# Reading an Arginine-Centred Interface, One Edit at a Time

Let's begin with an arginine. On the face of the target used here, one arginine sat where several heavy-chain loops converged: long, positively charged, and able to meet both acids and aromatic rings. The target was a stress-response A/B barrel domain-containing protein from Clostridiaceae, and the binder was an antibody Fv. Nothing here was measured: the structures were predicted, and each verdict on binding was computed from the interfaces in them.

Target: MYTHVVLFRVKDPKDASTVAEVLRSMEGQIPELQGLEVGLNDISSQRNYDVVLITRFLSKEEMQRYQVSAYHQEQVLQRIRPLIAMSAAGDFPSA

Starting binder, heavy chain then light chain: VH: QVQLQQWGAGLLKPSETLSLTCGVYGESVIGQSWSWVRQPPGKRLEWIGEIYQPRVTFYHPSLKSRVTISLDMSKNQFSLNLTSVTAADTAVYFCARVPEDGPWGLGPWGQGTLVTVSS VL: DIQMTQSPSFVSASVGDRVTITCRASQGSSYVLAWYQQKPGKAPKLVIYAHDNLQSGVPSRFSGSGSGTEFTLTISSLQPEDFATYYCQHDYNYLSFGQGTKLEIK

Numbering runs straight along each chain as shown, not by an antibody scheme.

That arginine was the target's Arg81. In the starting model, heavy-chain Glu50 and Glu100 formed salt bridges with it, heavy-chain Ser33 hydrogen-bonded to it, and heavy-chain Tyr52 and Phe58 packed against it. Nearby, heavy-chain Val56 lay on the target's Gln73, Leu77 and Gln78. Across the site, light-chain Tyr31 packed on the target's Ala85, and light-chain Asp91 paired with its Lys11.

## The CDR-H2 loop along the target helix

The first mutant carried two heavy-chain edits, p.Phe58Ile in CDR-H2 and p.Gly102Asn in CDR-H3. It was expected to reduce affinity, so the starting design remained the working design. Phe58 had packed on the target's Gln78, Arg81 and Pro82, while Gly102 only grazed Ala85 and Met86. No trustworthy placement emerged for either new residue. Isoleucine's lack of an aromatic ring to set against Arg81 may have contributed, but the pair was not separated.

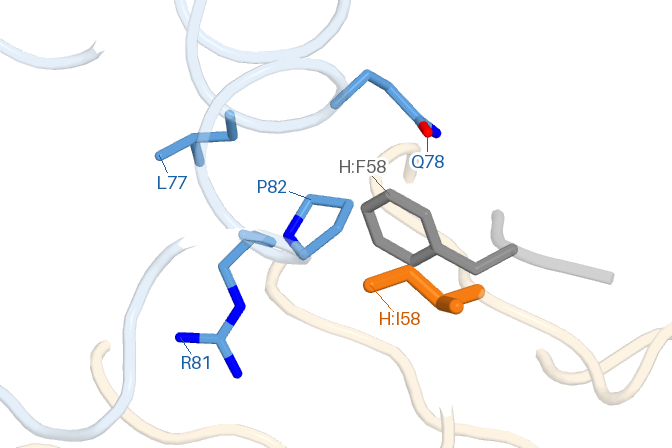
Heavy-chain p.Phe58Ile, with the old side chain in gray, the new one in orange, and the target's Leu77, Gln78, Arg81 and Pro82 in blue. Here and below, any dashes link polar atoms that lie close in one sampled model; the text counts only contacts that most of the models share.

Next came heavy-chain p.Gln53Asn with p.Thr57Glu, both in CDR-H2. This mutant, too, was expected to reduce affinity, and neither edit was kept. Gln53 had made light contact with the target's Gln67, Val68 and Gln73; Thr57 had offered a backbone hydrogen bond to Gln78. The new contacts could not be read reliably. Asparagine is shorter than glutamine and may have reached less well, though Glu57 could equally have been at fault.

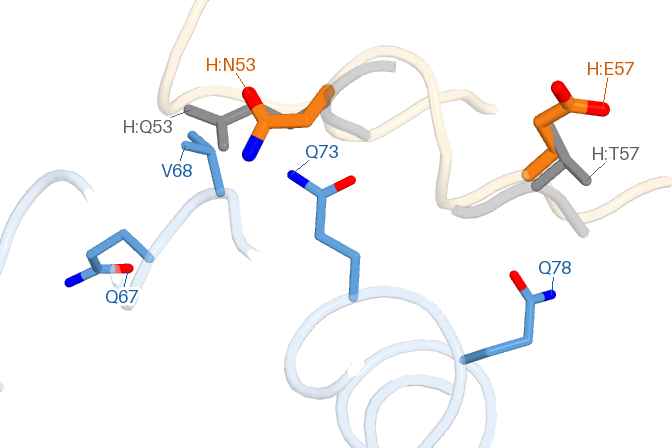
Heavy-chain p.Gln53Asn and p.Thr57Glu beside the target's Gln67, Val68, Gln73 and Gln78.

Heavy-chain p.Gln53Asp was then tried alone. A reduction in affinity was expected again, and the working design stood. The old residue was the same lightly touching Gln53, and the model gave no dependable position for Asp53. Aspartate is both shorter than glutamine and negatively charged, so a neutral, longer side chain may have suited this polar stretch of the target better.

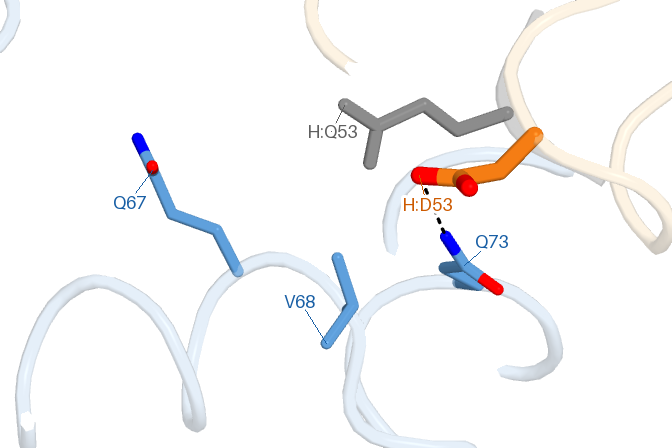
Heavy-chain p.Gln53Asp beside the target's Gln67, Val68 and Gln73.

The following mutant joined heavy-chain p.Thr57Val to p.Glu100Asp, the latter in CDR-H3. It was expected to enhance affinity, and both edits entered the working design. Residue 57 kept its backbone hydrogen bond to the target's Gln78, and residue 100 kept its salt bridge with Arg81. Aspartate preserves glutamate's negative charge on a shorter side chain, which fits the surviving salt bridge. With both contacts retained, however, the modelled interface did not explain the gain or say which edit supplied it.

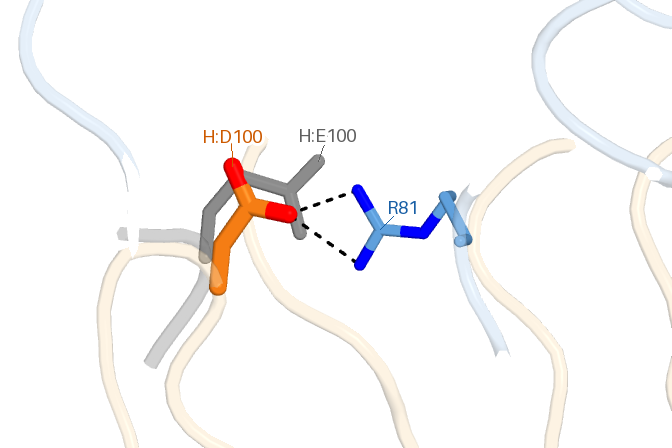
Heavy-chain p.Glu100Asp facing the target's Arg81.

Two neighbours in CDR-H2 changed next: heavy-chain p.Pro54Thr and p.Val56Phe. This mutant was expected to reduce affinity sharply, and both edits were dropped. Pro54 had no lasting contact with the target, whereas Val56 packed on Gln73 and Leu77. The altered loop could not be placed with confidence. Phenylalanine is much larger than valine and may have crowded that surface, but Thr54 was present too.

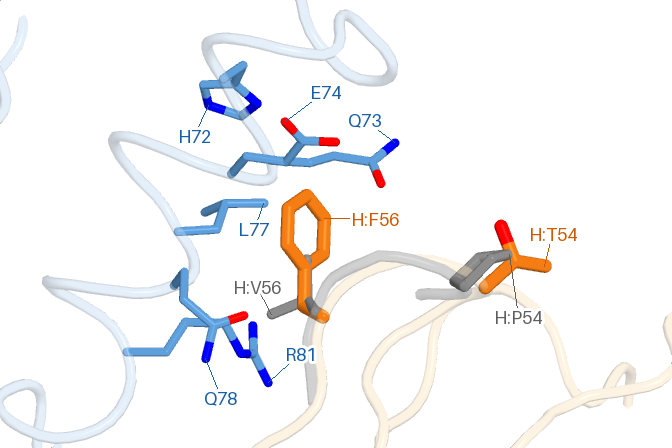
Heavy-chain p.Val56Phe and p.Pro54Thr, laid onto the earlier design's pose, near the target's His72, Gln73, Glu74, Leu77, Gln78 and Arg81.

## CDR-H3 and light-chain Tyr92

Heavy-chain p.Asp100Trp was paired with light-chain p.Tyr92His in CDR-L3. Affinity was expected to stay about the same, and the working design was left alone. Asp100's salt bridge with the target's Arg81 gave way to Trp100 packing on that arginine, plus a backbone-to-backbone hydrogen bond with Ser87. Tyr92 had hydrogen-bonded to the target's Lys14; His92 held nothing steadily. Elsewhere, heavy-chain Glu50 gained a salt bridge with Arg81 while Ser33 and Tyr52 lost their contacts with it. An aromatic ring can also sit against arginine, so the trade may have roughly balanced.

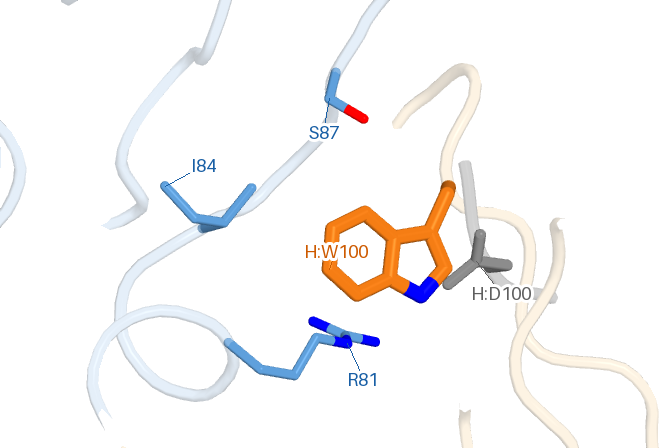
Heavy-chain p.Asp100Trp near the target's Arg81, Ile84 and Ser87.

A single edit followed in CDR-H2, heavy-chain p.Tyr52Lys. It was expected to reduce affinity sharply and was not carried forward. Tyr52 had packed on the target's Leu77 and Arg81, and Lys52 found no reliable position. Lysine brings a positive charge towards the already positive Arg81 and gives up the aromatic ring, a likely reason for the loss.

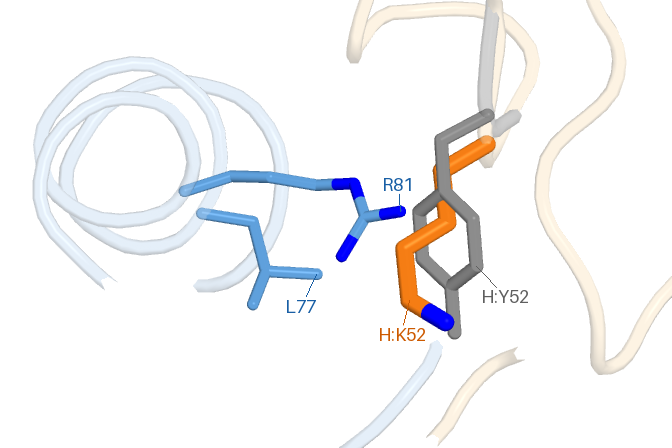
Heavy-chain p.Tyr52Lys beside the target's Leu77 and Arg81.

Heavy-chain p.Pro103Thr and light-chain p.Tyr92Leu were combined next. The mutant was expected to reduce affinity, so the working design kept Pro103 and Tyr92. Pro103 had packed on the target's Met86, but Thr103 had no stable contact. Leu92 lost the hydrogen bond to Lys14 and only skimmed Lys11, Asp12 and Pro82. Heavy-chain Trp104 gained packing on Lys11, Ile84 and Ala85, yet that did not rescue the prediction. Leucine's nonpolar side chain cannot replace tyrosine's hydrogen bond, which may be part of the cost.

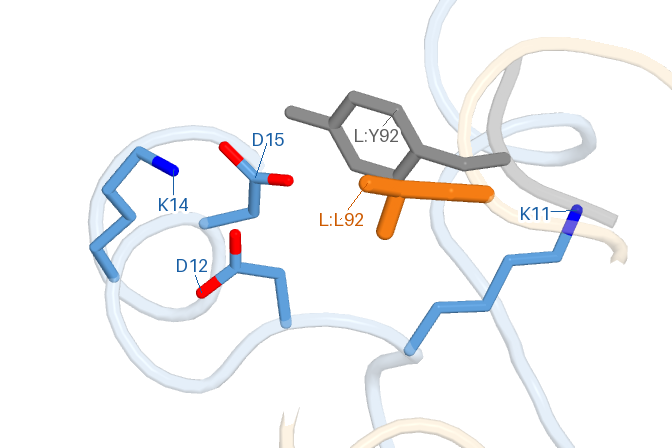
Light-chain p.Tyr92Leu near the target's Lys11, Asp12, Lys14 and Asp15.

Another pair set heavy-chain p.Arg55Gly beside light-chain p.Tyr92Trp. A sharp reduction in affinity was expected, and neither edit survived. Arg55 had packed on the target's Ala70 and Glu74 and formed a salt bridge with Glu74; Tyr92 again hydrogen-bonded to Lys14. Neither replacement settled convincingly. Glycine has no side chain with which to pack or pair, which may have hurt, but Trp92 could not be cleared of blame.

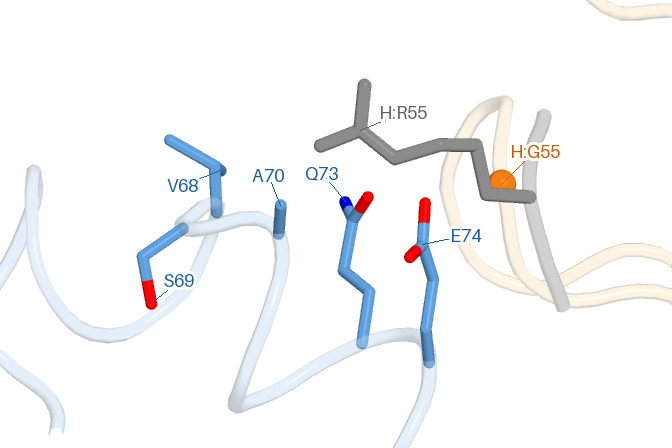
Heavy-chain p.Arg55Gly near the target's Val68, Ser69, Ala70, Gln73 and Glu74.

Then heavy-chain p.Val56Gln met light-chain p.Tyr92Glu. This mutant was also expected to reduce affinity sharply, leaving the working design unchanged. Val56 had packed on the target's Gln73 and Leu77, and Tyr92 had bonded to Lys14; neither new contact could be trusted. Glutamine is larger and more polar than valine, perhaps a poor match for Leu77, though the two edits remained entangled.

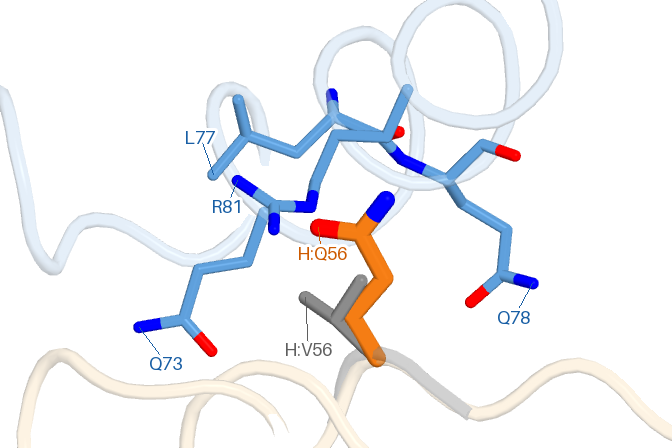
Heavy-chain p.Val56Gln, laid onto the earlier design's pose, near the target's Gln73, Leu77, Gln78 and Arg81.

## The CDR-H3 tip and the CDR-H2 turn

At the tip of CDR-H3, heavy-chain p.Pro103Gly was made together with p.Gly105Ser. The mutant was expected to enhance affinity, and both edits joined the working design. Gly103 merely brushed the target's Ala85 and Met86, where Pro103 had packed on Met86, and residue 105 had no lasting contact before or after. The changes lay nearby: Glu50 regained its salt bridge with Arg81, Trp104 packed on Arg81, and the backbone bond to Ser87 passed from Asp101 to Asp100. Glycine's small size may have let the loop resettle, but Ser105 may have helped.

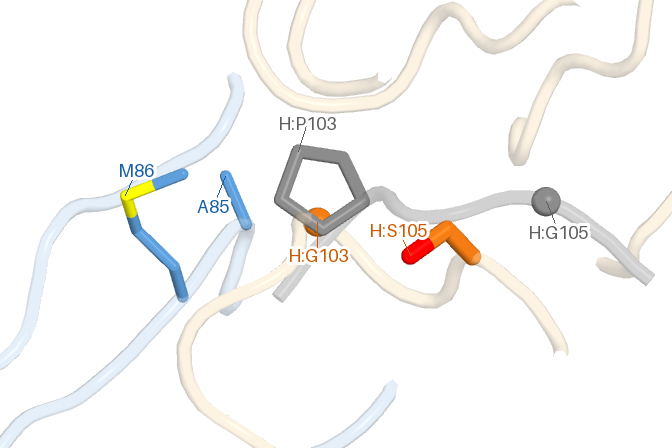
Heavy-chain p.Pro103Gly and p.Gly105Ser near the target's Ala85 and Met86.

Back in CDR-H2, the next mutant combined heavy-chain p.Tyr52Phe and p.Arg55Asn. Affinity was expected to hold about level, and the edits were not adopted. Phe52 packed on the target's Leu77 just as Tyr52 had. Asn55 kept the backbone hydrogen bond to Gln73 but lost the packing there and the salt bridge with Glu74. Phenylalanine retains the aromatic ring, consistent with its unchanged packing.

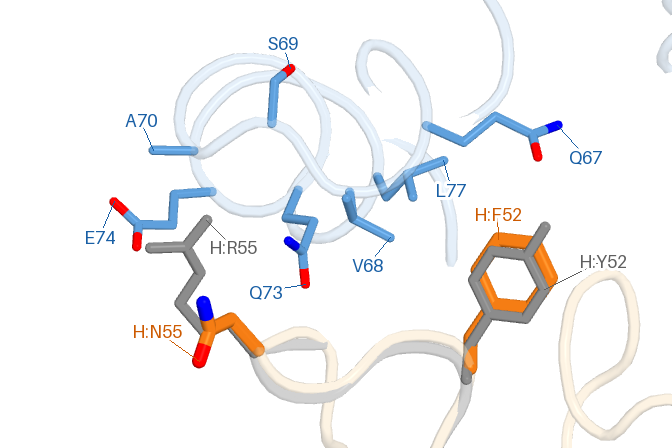
Heavy-chain p.Arg55Asn and p.Tyr52Phe near the target's Gln67, Val68, Ser69, Ala70, Gln73, Glu74 and Leu77.

Heavy-chain p.Pro54Thr now appeared by itself. It was expected to enhance affinity greatly, and it was carried forward. Pro54 had barely met the target's Gln73, and Thr54 held no steady contact at all. Around it, Tyr52 regained packing on Arg81, Gln53 packed on Leu77, and light-chain Ser29 hydrogen-bonded to the backbone of Lys11. Against that, Arg55 lost its bonds to Gln73 and Glu74, and Val57 lost its bond to Gln78. Such a mixed ledger does not explain so large a gain.

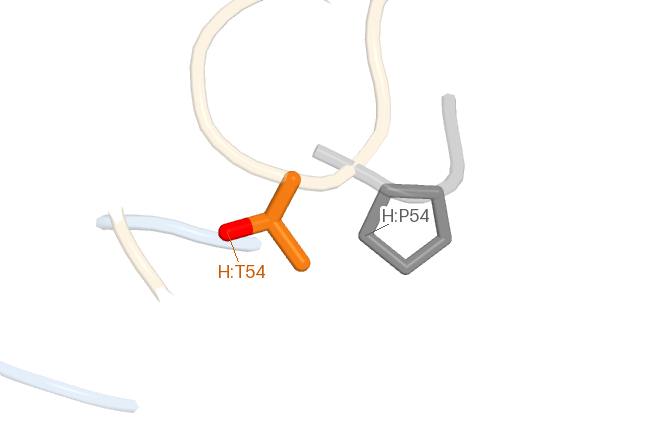
Heavy-chain p.Pro54Thr, with the old binder laid onto the new pose and no target residue close enough to be drawn.

## The light-chain edge and the helix

Heavy-chain p.Phe58Tyr was joined to light-chain p.Ser29Ile in CDR-L1. The pair was expected to reduce affinity sharply and was set aside. Tyr58 kept packing on the target's Gln78 and Arg81 and even added hydrogen bonds to the backbone of Leu77 and Gln78. Ile29, however, lost Ser29's contacts with Lys11, and light-chain Tyr31 let go of Arg9 and Ala85. Isoleucine's side chain cannot hydrogen-bond, which may explain part of the loss.

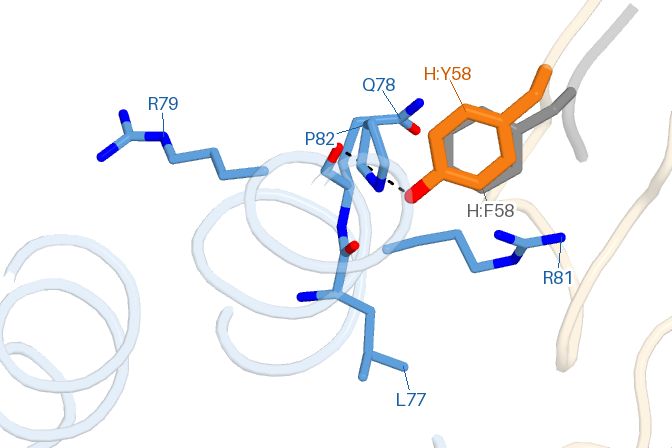
Heavy-chain p.Phe58Tyr near the target's Leu77, Gln78, Arg79, Arg81 and Pro82.

Heavy-chain p.Arg55Phe was then combined with light-chain p.Tyr31Arg. The mutant was expected to enhance affinity, and both edits were retained. Phe55 packed on the target's Val68 and Gln73, as Arg55 had. Arg31 sat near the like-charged Arg9, but it formed a salt bridge with Asp50 and hydrogen-bonded to the backbone of Val10. That opposite-charge pairing may have outweighed the repulsion, though the share owed to Phe55 is unknown.

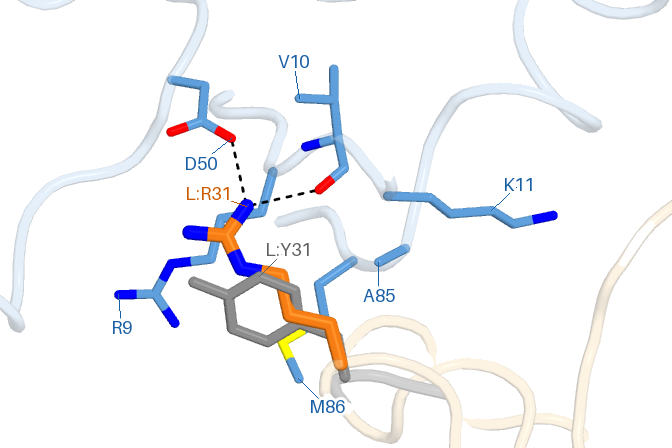
Light-chain p.Tyr31Arg near the target's Arg9, Val10, Lys11, Asp50, Ala85 and Met86.

Heavy-chain p.Val56Glu and p.Gly103Val made up the next mutant. It was expected to reduce affinity sharply, so Val56 and Gly103 stayed. Val56 had packed on the target's Gln73, Leu77 and Gln78, while Gly103 lightly touched Ala85 and Met86. Neither replacement could be placed securely. A charged glutamate may have fitted poorly against Leu77, but the bulkier Val103 was a second suspect.

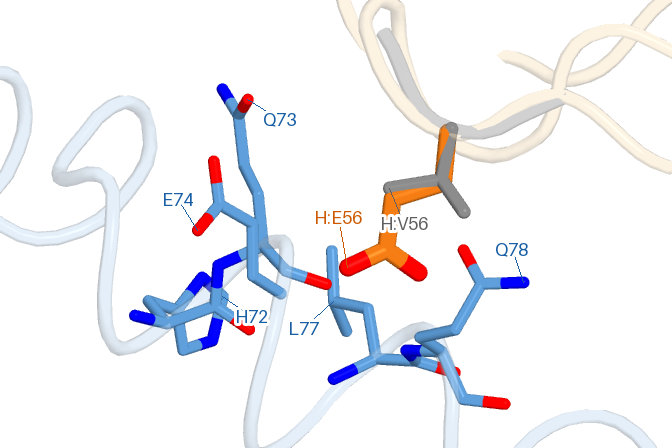
Heavy-chain p.Val56Glu, laid onto the earlier design's pose, near the target's His72, Gln73, Glu74, Leu77 and Gln78.

## The whole complex

The best design was therefore the one holding heavy-chain p.Pro54Thr, p.Arg55Phe, p.Thr57Val, p.Glu100Asp, p.Pro103Gly and p.Gly105Ser, with light-chain p.Tyr31Arg. Relative to the start, it was expected to enhance affinity greatly.

Final binder, heavy chain then light chain: VH: QVQLQQWGAGLLKPSETLSLTCGVYGESVIGQSWSWVRQPPGKRLEWIGEIYQTFVVFYHPSLKSRVTISLDMSKNQFSLNLTSVTAADTAVYFCARVPDDGGWSLGPWGQGTLVTVSS VL: DIQMTQSPSFVSASVGDRVTITCRASQGSSRVLAWYQQKPGKAPKLVIYAHDNLQSGVPSRFSGSGSGTEFTLTISSLQPEDFATYYCQHDYNYLSFGQGTKLEIK

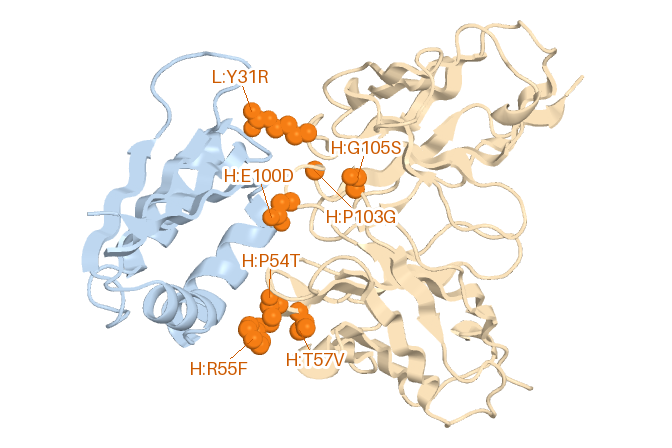
The whole final complex, with the target in pale blue, the binder in pale orange, and the side chains that differ from the start as orange spheres.

## What this target wants from a binder

Around the target's Arg81, the predictions favored an acid at heavy-chain 50 and aromatic rings at 52 and 58. Lysine at 52, tested alone, was strongly disfavored, while phenylalanine there looked tolerable. At 100, aspartate served well, but tryptophan came out about even in its pair, so an acid was not strictly required.

Along the helix, the predictions favored keeping compact, nonpolar valine at heavy-chain 56: phenylalanine, glutamine and glutamate all fared badly, though always with a partner edit. Glutamine suited 53 better than aspartate did. Position 55 accepted phenylalanine, which packed on the target's Val68 and Gln73, whereas glycine appeared only in a losing pair. Threonine at 54 was strongly favored on its own, for reasons the contacts did not reveal.

At the CDR-H3 tip, glycine at 103 belonged to a favored pair, while threonine and valine belonged to disfavored ones. Heavy-chain Trp104 was worth keeping for its packing on Arg81, Ile84 and Ala85.

On the light chain, the final model used Ser29 to hold the target's Lys11, Arg31 to reach Asp50, and Asp91 to pair with Lys11 and Arg81. Position 92 stayed unresolved, since each of its edits came with another. The safest reading of the predictions is to match charge with opposite charge, keep the aromatic rings near Arg81, and avoid bulk or charge at heavy-chain 56.